The starting design was a nanobody (VHH) modelled against a bacterial methylated-DNA–protein-cysteine methyltransferase, a DNA repair protein. Its CDR3 lay along a stretch near the target's N-terminus, while its CDR2 rested against a neighbouring helix. All structures and binding outcomes described here are predictions, with no experimental measurements behind them.

Target sequence: MTHTFIDSPIGTLTLVRNDAGLSGLFMPEHKPAPDEAIFGARKHAAFADAIEQFGEYWAGERTDFDLPLAPAGTAFQLRVWSALRTIPHGQTRTYGWIAEQIGQPTAVRAVGLANGRNPLSIVVPCHRVVGASGALTGYAGGVERKRFLLDHEAGAALDLSGSADSGTAGRRGAERSGAAGLDSVA

Starting nanobody: EVQLVESGGGLVQPGGSLRLSCAASGFRFRGATSAWYRQAPGKGRELVAGINVLDSTDYADSVKGRFTISRDNAKNTLYLQMNSLRPEDTAVYYCAAARYTSTFEESSFDEWGQGTLVTVSS

Residues are numbered sequentially along each chain, not by an antibody scheme. In CDR3, Y100 and S102 formed backbone-to-backbone hydrogen bonds with target S8, and Y100 also leaned on target W58. In CDR2, V53 sat against target P9 and F148, and L54 against target I10, E144 and R145. R28 of CDR1 lay near another positive charge, target R171. Each variant was ranked against the template, meaning the best design up to that point.

## Variant 1: F29L/D55G

The first variant replaced F29 in CDR1 and D55 in CDR2, neither of which had a lasting contact with the target. The pair was predicted to diminish binding and was not kept. The variant could not be placed reliably, and the contacts did not explain why, although either replacement might have altered the shape of its loop.

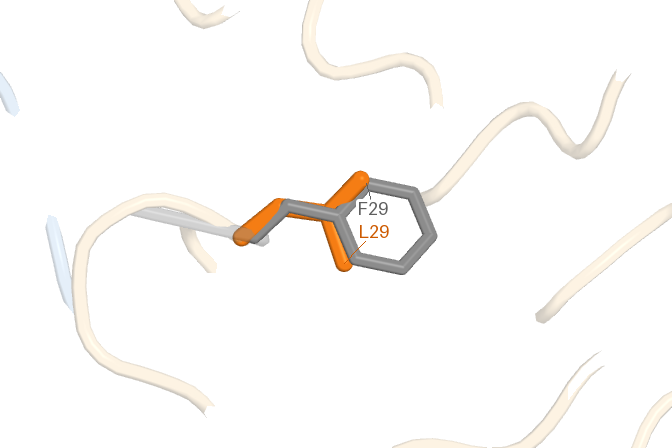
F29L is laid onto the template's pose with no target residue near enough to draw; close-ups show old side chains in gray, new ones in orange and target residues in blue. Here and below, any dashes link polar atoms that lie close in one sampled model; only those that persist from model to model count as bonds in the text.

## Variant 2: R30Y/T101I

R30 in CDR1 grazed target F148 and D151, and T101 in CDR3 brushed target D7, S8 and P9. Replacing them with tyrosine and isoleucine was expected to reduce affinity, so the template stood. No dependable pose emerged. Each replacement removed a possible polar partner for a target aspartate, but their effects could not be separated.

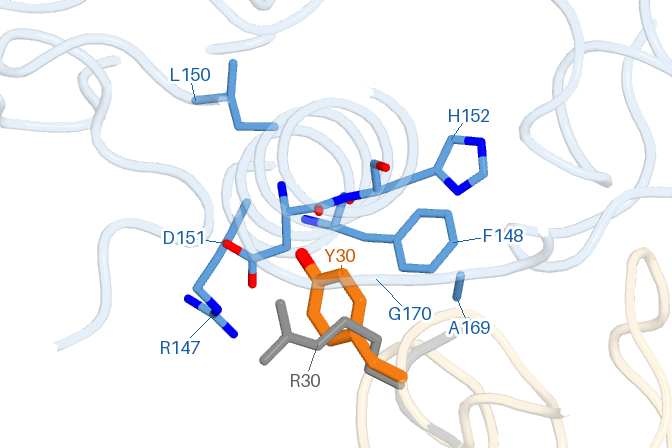
R30Y is overlaid on the template's pose near target R147, F148, D151 and H152.

## Variant 3: L54D/Y100F

Aspartate replaced binder L54, which had touched target I10, E144 and R145, while phenylalanine replaced Y100 beside target S8 and W58. Together they were predicted to diminish binding, and neither was carried forward. The binding geometry became uncertain. An acid in place of leucine could have lost nonpolar contact and repelled target E144, whereas Y100F removed only a hydroxyl, but this variant isolated neither change.

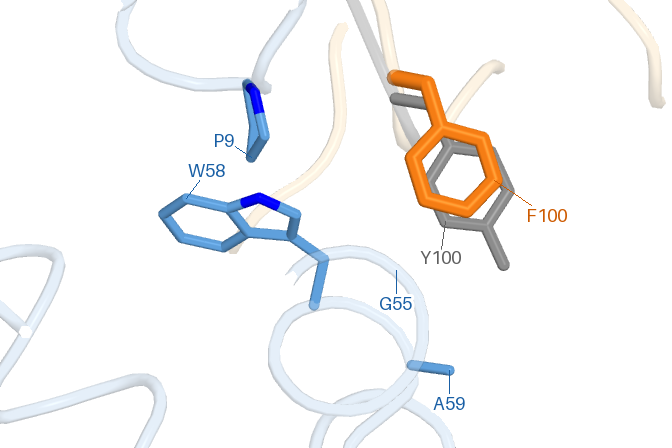
Y100F is superimposed on the template's pose beside target P9, G55, W58 and A59.

## Variant 4: R30H

Binder R30, in light contact with target F148 and D151, became histidine. Predicted affinity stayed about the same, and the template kept arginine. In a shifted pose, the histidine settled more fully against the same residues. The closer fit of the ring may have been offset by the loss of a full positive charge near an aspartate.

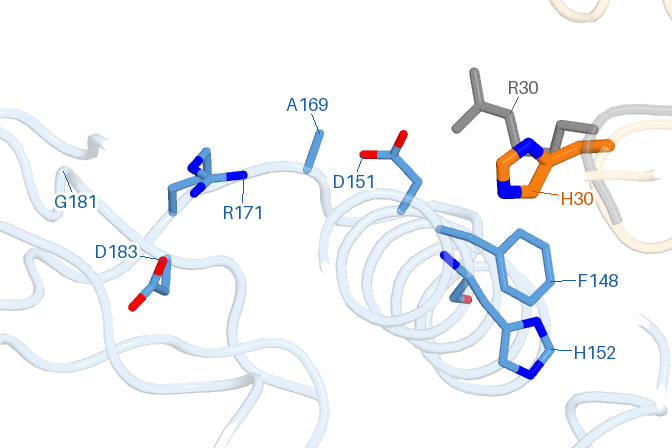
R30H is shown with nearby target residues, including F148, D151 and H152.

## Variant 5: G26I

Isoleucine took the place of G26, a CDR1 residue with no persistent target contact. The replacement was expected to leave affinity essentially unchanged and was not adopted. Although the pose moved, I26 also found no partner, suggesting that the added hydrophobic surface was too far away to be useful.

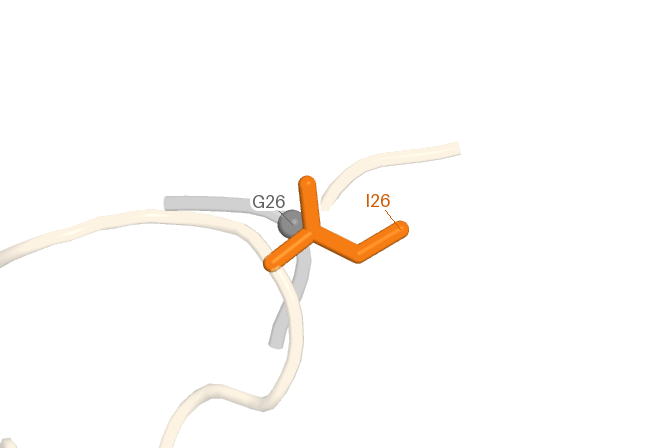
G26I is shown with the old binder laid onto the new pose and no target residue within drawing distance.

## Variant 6: R99Y

In CDR3, R99 made only glancing contact with target P9, W58 and A59. Tyrosine at this position was predicted to diminish binding, and arginine stayed. With no well-defined complex, the cause remained open. A rigid, neutral ring may have fitted this edge of the interface less readily than a flexible, positive side chain.

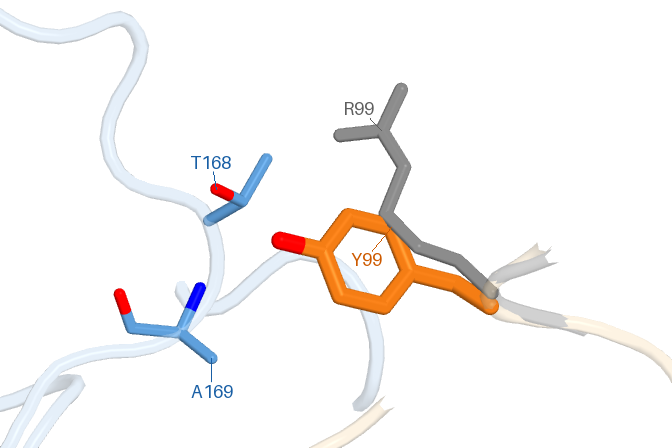
R99Y is laid onto the template's pose near target T168 and A169.

## Variant 7: T103R

T103 in CDR3, which had no regular partner on the target, was replaced by arginine. This was expected to enhance affinity, and the variant became the template. The pose shifted, R103 formed a salt bridge with target D7, and binder Y100 gained contact with target A59. Arginine probably supplied both the reach and the charge to engage a carboxylate that the short threonine could not.

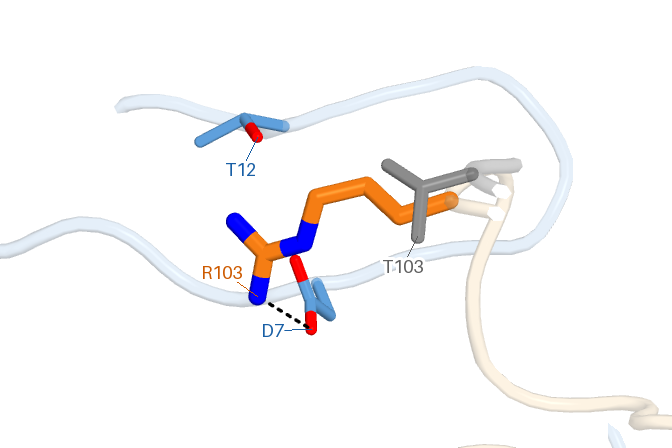
T103R is shown beside target D7 and T12.

## Variant 8: Y100D

Binder Y100 now rested on target W58 and A59 while its backbone bonded to target S8. Replacing it with aspartate was predicted to diminish binding sharply, and tyrosine was retained. The variant had no trustworthy pose. A small, charged side chain would be costly to strip of water and could hardly cover the nonpolar patch as an aromatic ring had.

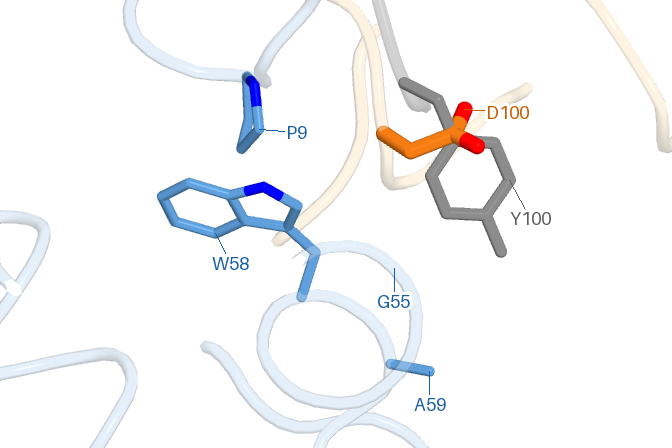
Y100D appears with target P9, G55, W58 and A59.

## Variant 9: S102A/R103G

Two adjacent CDR3 residues were trimmed: S102, whose backbone paired with target S8, and R103, the salt-bridge partner of target D7. The combination was expected to reduce affinity greatly and was set aside. No clear binding arrangement remained. Glycine could not make the salt bridge and may have loosened the loop, though loss of the serine hydroxyl could also have mattered.

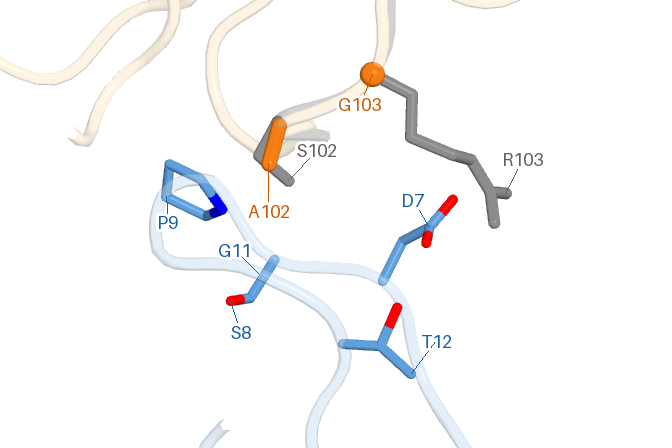
S102A/R103G is overlaid on the template's pose by target D7, S8, P9, G11 and T12.

## Variant 10: A98N

Asparagine replaced A98, near the start of CDR3 and without sustained target contact. The change was predicted to boost binding, and it joined T103R in the template. N98 made no steady contact either, so the interface offered no direct explanation. An influence on the conformation of CDR3 was one possibility.

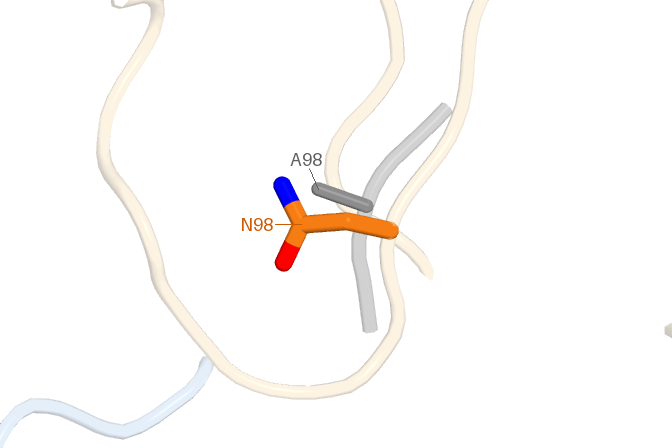
A98N is shown with no target residue close enough to include.

## Variant 11: V53L

V53 in CDR2 nestled against target P9 and F148. Lengthening it to leucine was expected to reduce affinity substantially, so valine remained. The variant could not be positioned with confidence. Since both side chains are hydrophobic, shape was the likelier cause: a space suited to compact, β-branched valine may not have accepted leucine's longer reach.

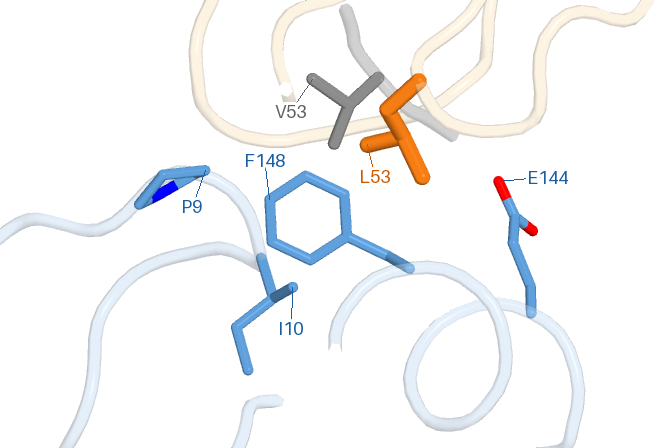
V53L is shown among target P9, I10, E144 and F148.

## Variant 12: R99S

Binder R99, which in the current template lay against target A59, was shortened to serine. Predicted binding diminished markedly, and the replacement was dropped. No reliable pose was obtained. Serine was probably too short to preserve that contact, and the earlier tyrosine result suggested that bulk alone could not substitute for a long, flexible, positive side chain.

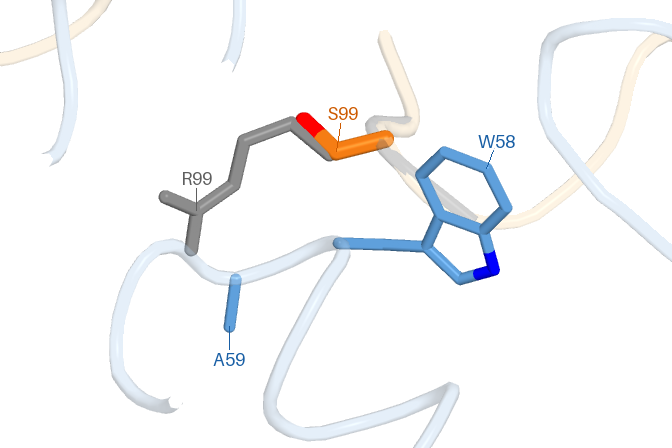
R99S is superimposed on the template's pose beside target W58 and A59.

## Variant 13: Y100P

Proline replaced binder Y100, whose contacts by now covered target G55, W58 and A59 as well as the backbone of target S8. This was predicted to diminish binding severely, leaving the template as it was. The complex was poorly defined. Like aspartate, proline removed the aromatic surface, and its constrained backbone, which lacks an amide hydrogen, may also have distorted the loop.

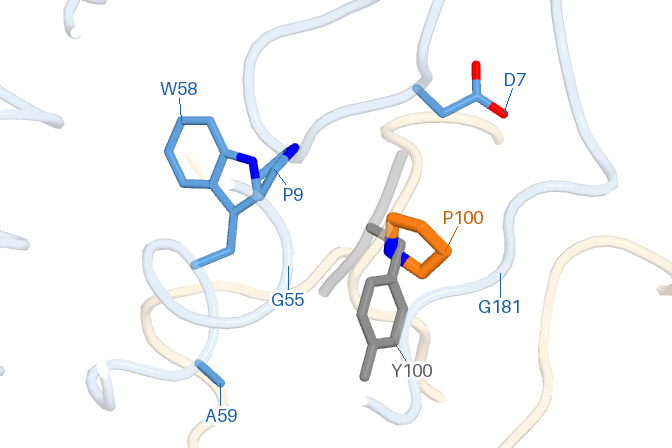
Y100P appears with target residues including D7, P9, G55, W58 and A59.

## Variant 14: S102M

Binder S102 touched target P9 and shared a backbone hydrogen bond with target S8. Methionine here was expected to reduce affinity by a wide margin and was not retained. The variant lacked a convincing pose. Backbone pairing brings two chains close together, so a long side chain may have had too little room.

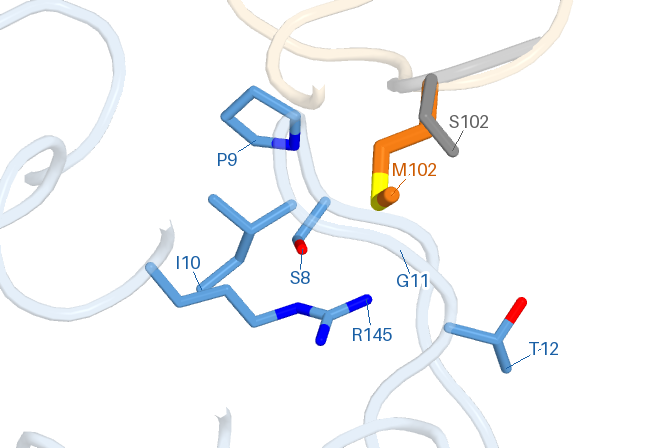
S102M is laid onto the template's pose near target S8, P9, I10, G11, T12 and R145.

## Variant 15: R103E

Glutamate reversed the charge of binder R103, which had lain against target D7 in a salt bridge. The reversal was predicted to diminish binding, and arginine was kept. The pose changed, and E103 held no stable contact with the target. Together with T103R, this supported the inference that the position favored a positive charge facing target D7.

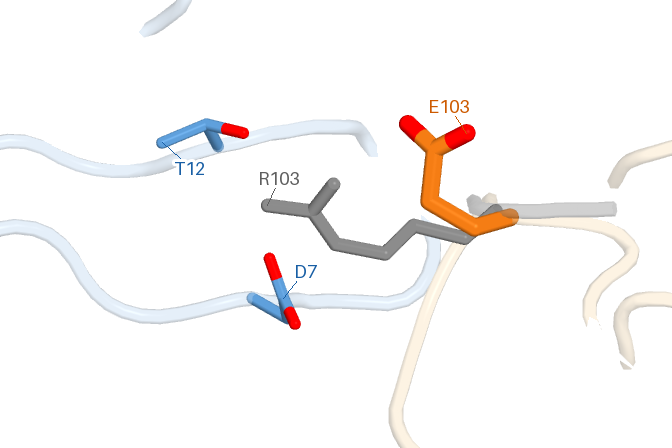
R103E is shown with target D7 and T12.

## Variant 16: G31F/Y100F

Phenylalanine was placed at two binder positions. G31 in CDR1 had only skimmed target F148, while Y100 had contacted target G55, W58 and A59 and the backbone of S8. The pair was expected to enhance affinity, and both replacements entered the template.

In the altered pose, F31 lay against target F148, D151 and H152. F100 kept target W58 and A59 and reached G173 and S177, but no longer showed the G55 contact or the S8 hydrogen bond. Binder R30 gained contact with target F148, and binder V53 lost its contact with target P9. The new aromatic surface at position 31 was a plausible source of the gain, although neither replacement was tested alone.

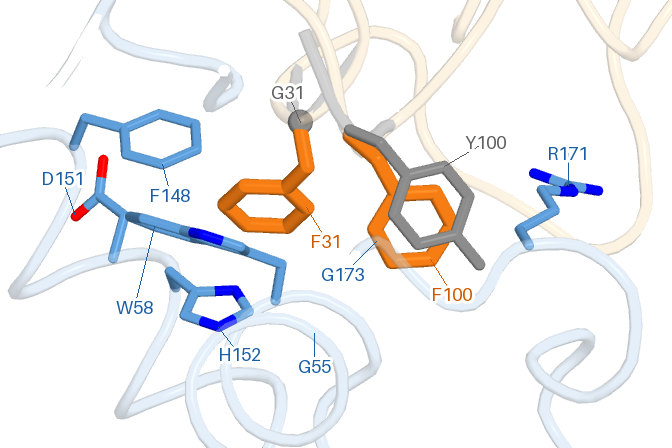
G31F/Y100F is shown with the old binder laid onto the new pose, near target residues including W58, F148, D151 and H152.

## Variant 17: F27P/R30L

Both replacements fell in CDR1, where F27 had no consistent target contact and R30 lay on target F148 while forming a salt bridge with target D151. They were predicted to diminish binding strongly and were discarded. L30 touched target F148, D151 and H152 in a shifted pose, but the salt bridge was gone, and binder F31 lost its contacts with target D151 and H152. The missing charge, a loop reshaped by proline, or both could have been responsible.

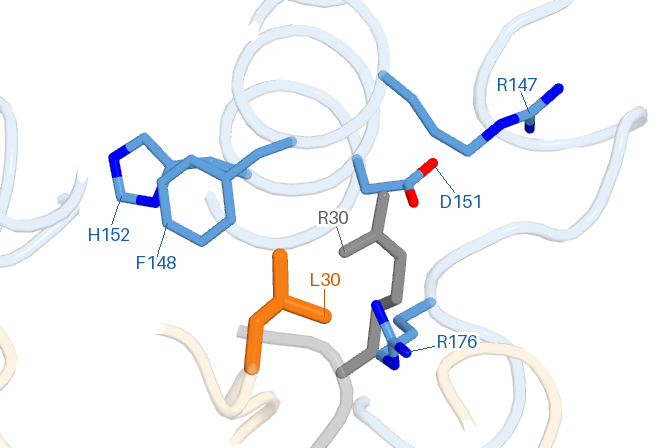
R30L is shown beside target R147, F148, D151, H152 and R176.

## Variant 18: R99K

Lysine replaced binder R99, which in this template only brushed target P9, W58 and A59. The exchange was predicted to boost binding and was carried forward. The pose adjusted, and K99 rested against target A59. Unlike tyrosine or serine, lysine preserved a flexible chain and a positive charge, and its smaller tip may have fitted more easily than arginine's.

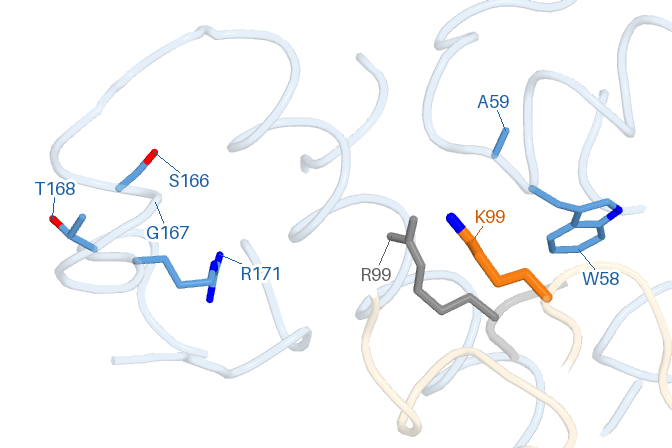
R99K appears with target residues including W58, A59, T168 and R171.

## The resulting design and the target's preferences

The highest-ranked design was G31F/A98N/R99K/Y100F/T103R. It was predicted to bind far better than the starting nanobody, and its interface was modelled with confidence.

Final nanobody: EVQLVESGGGLVQPGGSLRLSCAASGFRFRFATSAWYRQAPGKGRELVAGINVLDSTDYADSVKGRFTISRDNAKNTLYLQMNSLRPEDTAVYYCAANKFTSRFEESSFDEWGQGTLVTVSS

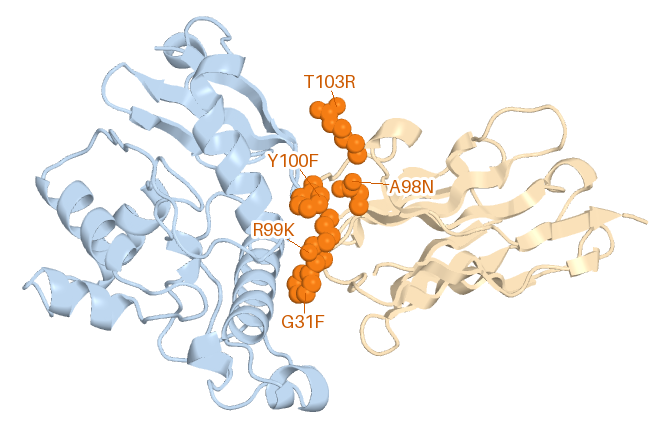
The whole final complex is shown with the target in pale blue, the binder in pale orange and the side chains that differ from the start as orange spheres.

The predictions favored a binder that combined a polar anchor with two largely nonpolar contact areas. The anchor lay at target D7 and S8, where binder T101 and S102 supplied hydrogen bonds and R103 a salt bridge. A small residue at 102 and a long, positive one at 103 suited this stretch. At target W58 and A59, the preference was for an aromatic ring at binder position 100 and a flexible, positive residue at 99, with lysine ranked highest. Asparagine was favored at 98 without an evident contact.

Along the target helix from E144 to H152, the favored binder presented compact V53, hydrophobic L54 and aromatic F31, with R30 paired to target D151. The evidence for positions 31 and 54 came only from paired replacements, and histidine had matched arginine at 30 in the starting design.

The predictions argued against leucine at binder position 53, serine or tyrosine at 99, aspartate or proline at 100, methionine at 102 and a negative charge at 103. With less certainty about the individual causes, they also disfavored an acid at 54 and the combination of proline at 27 with leucine at 30.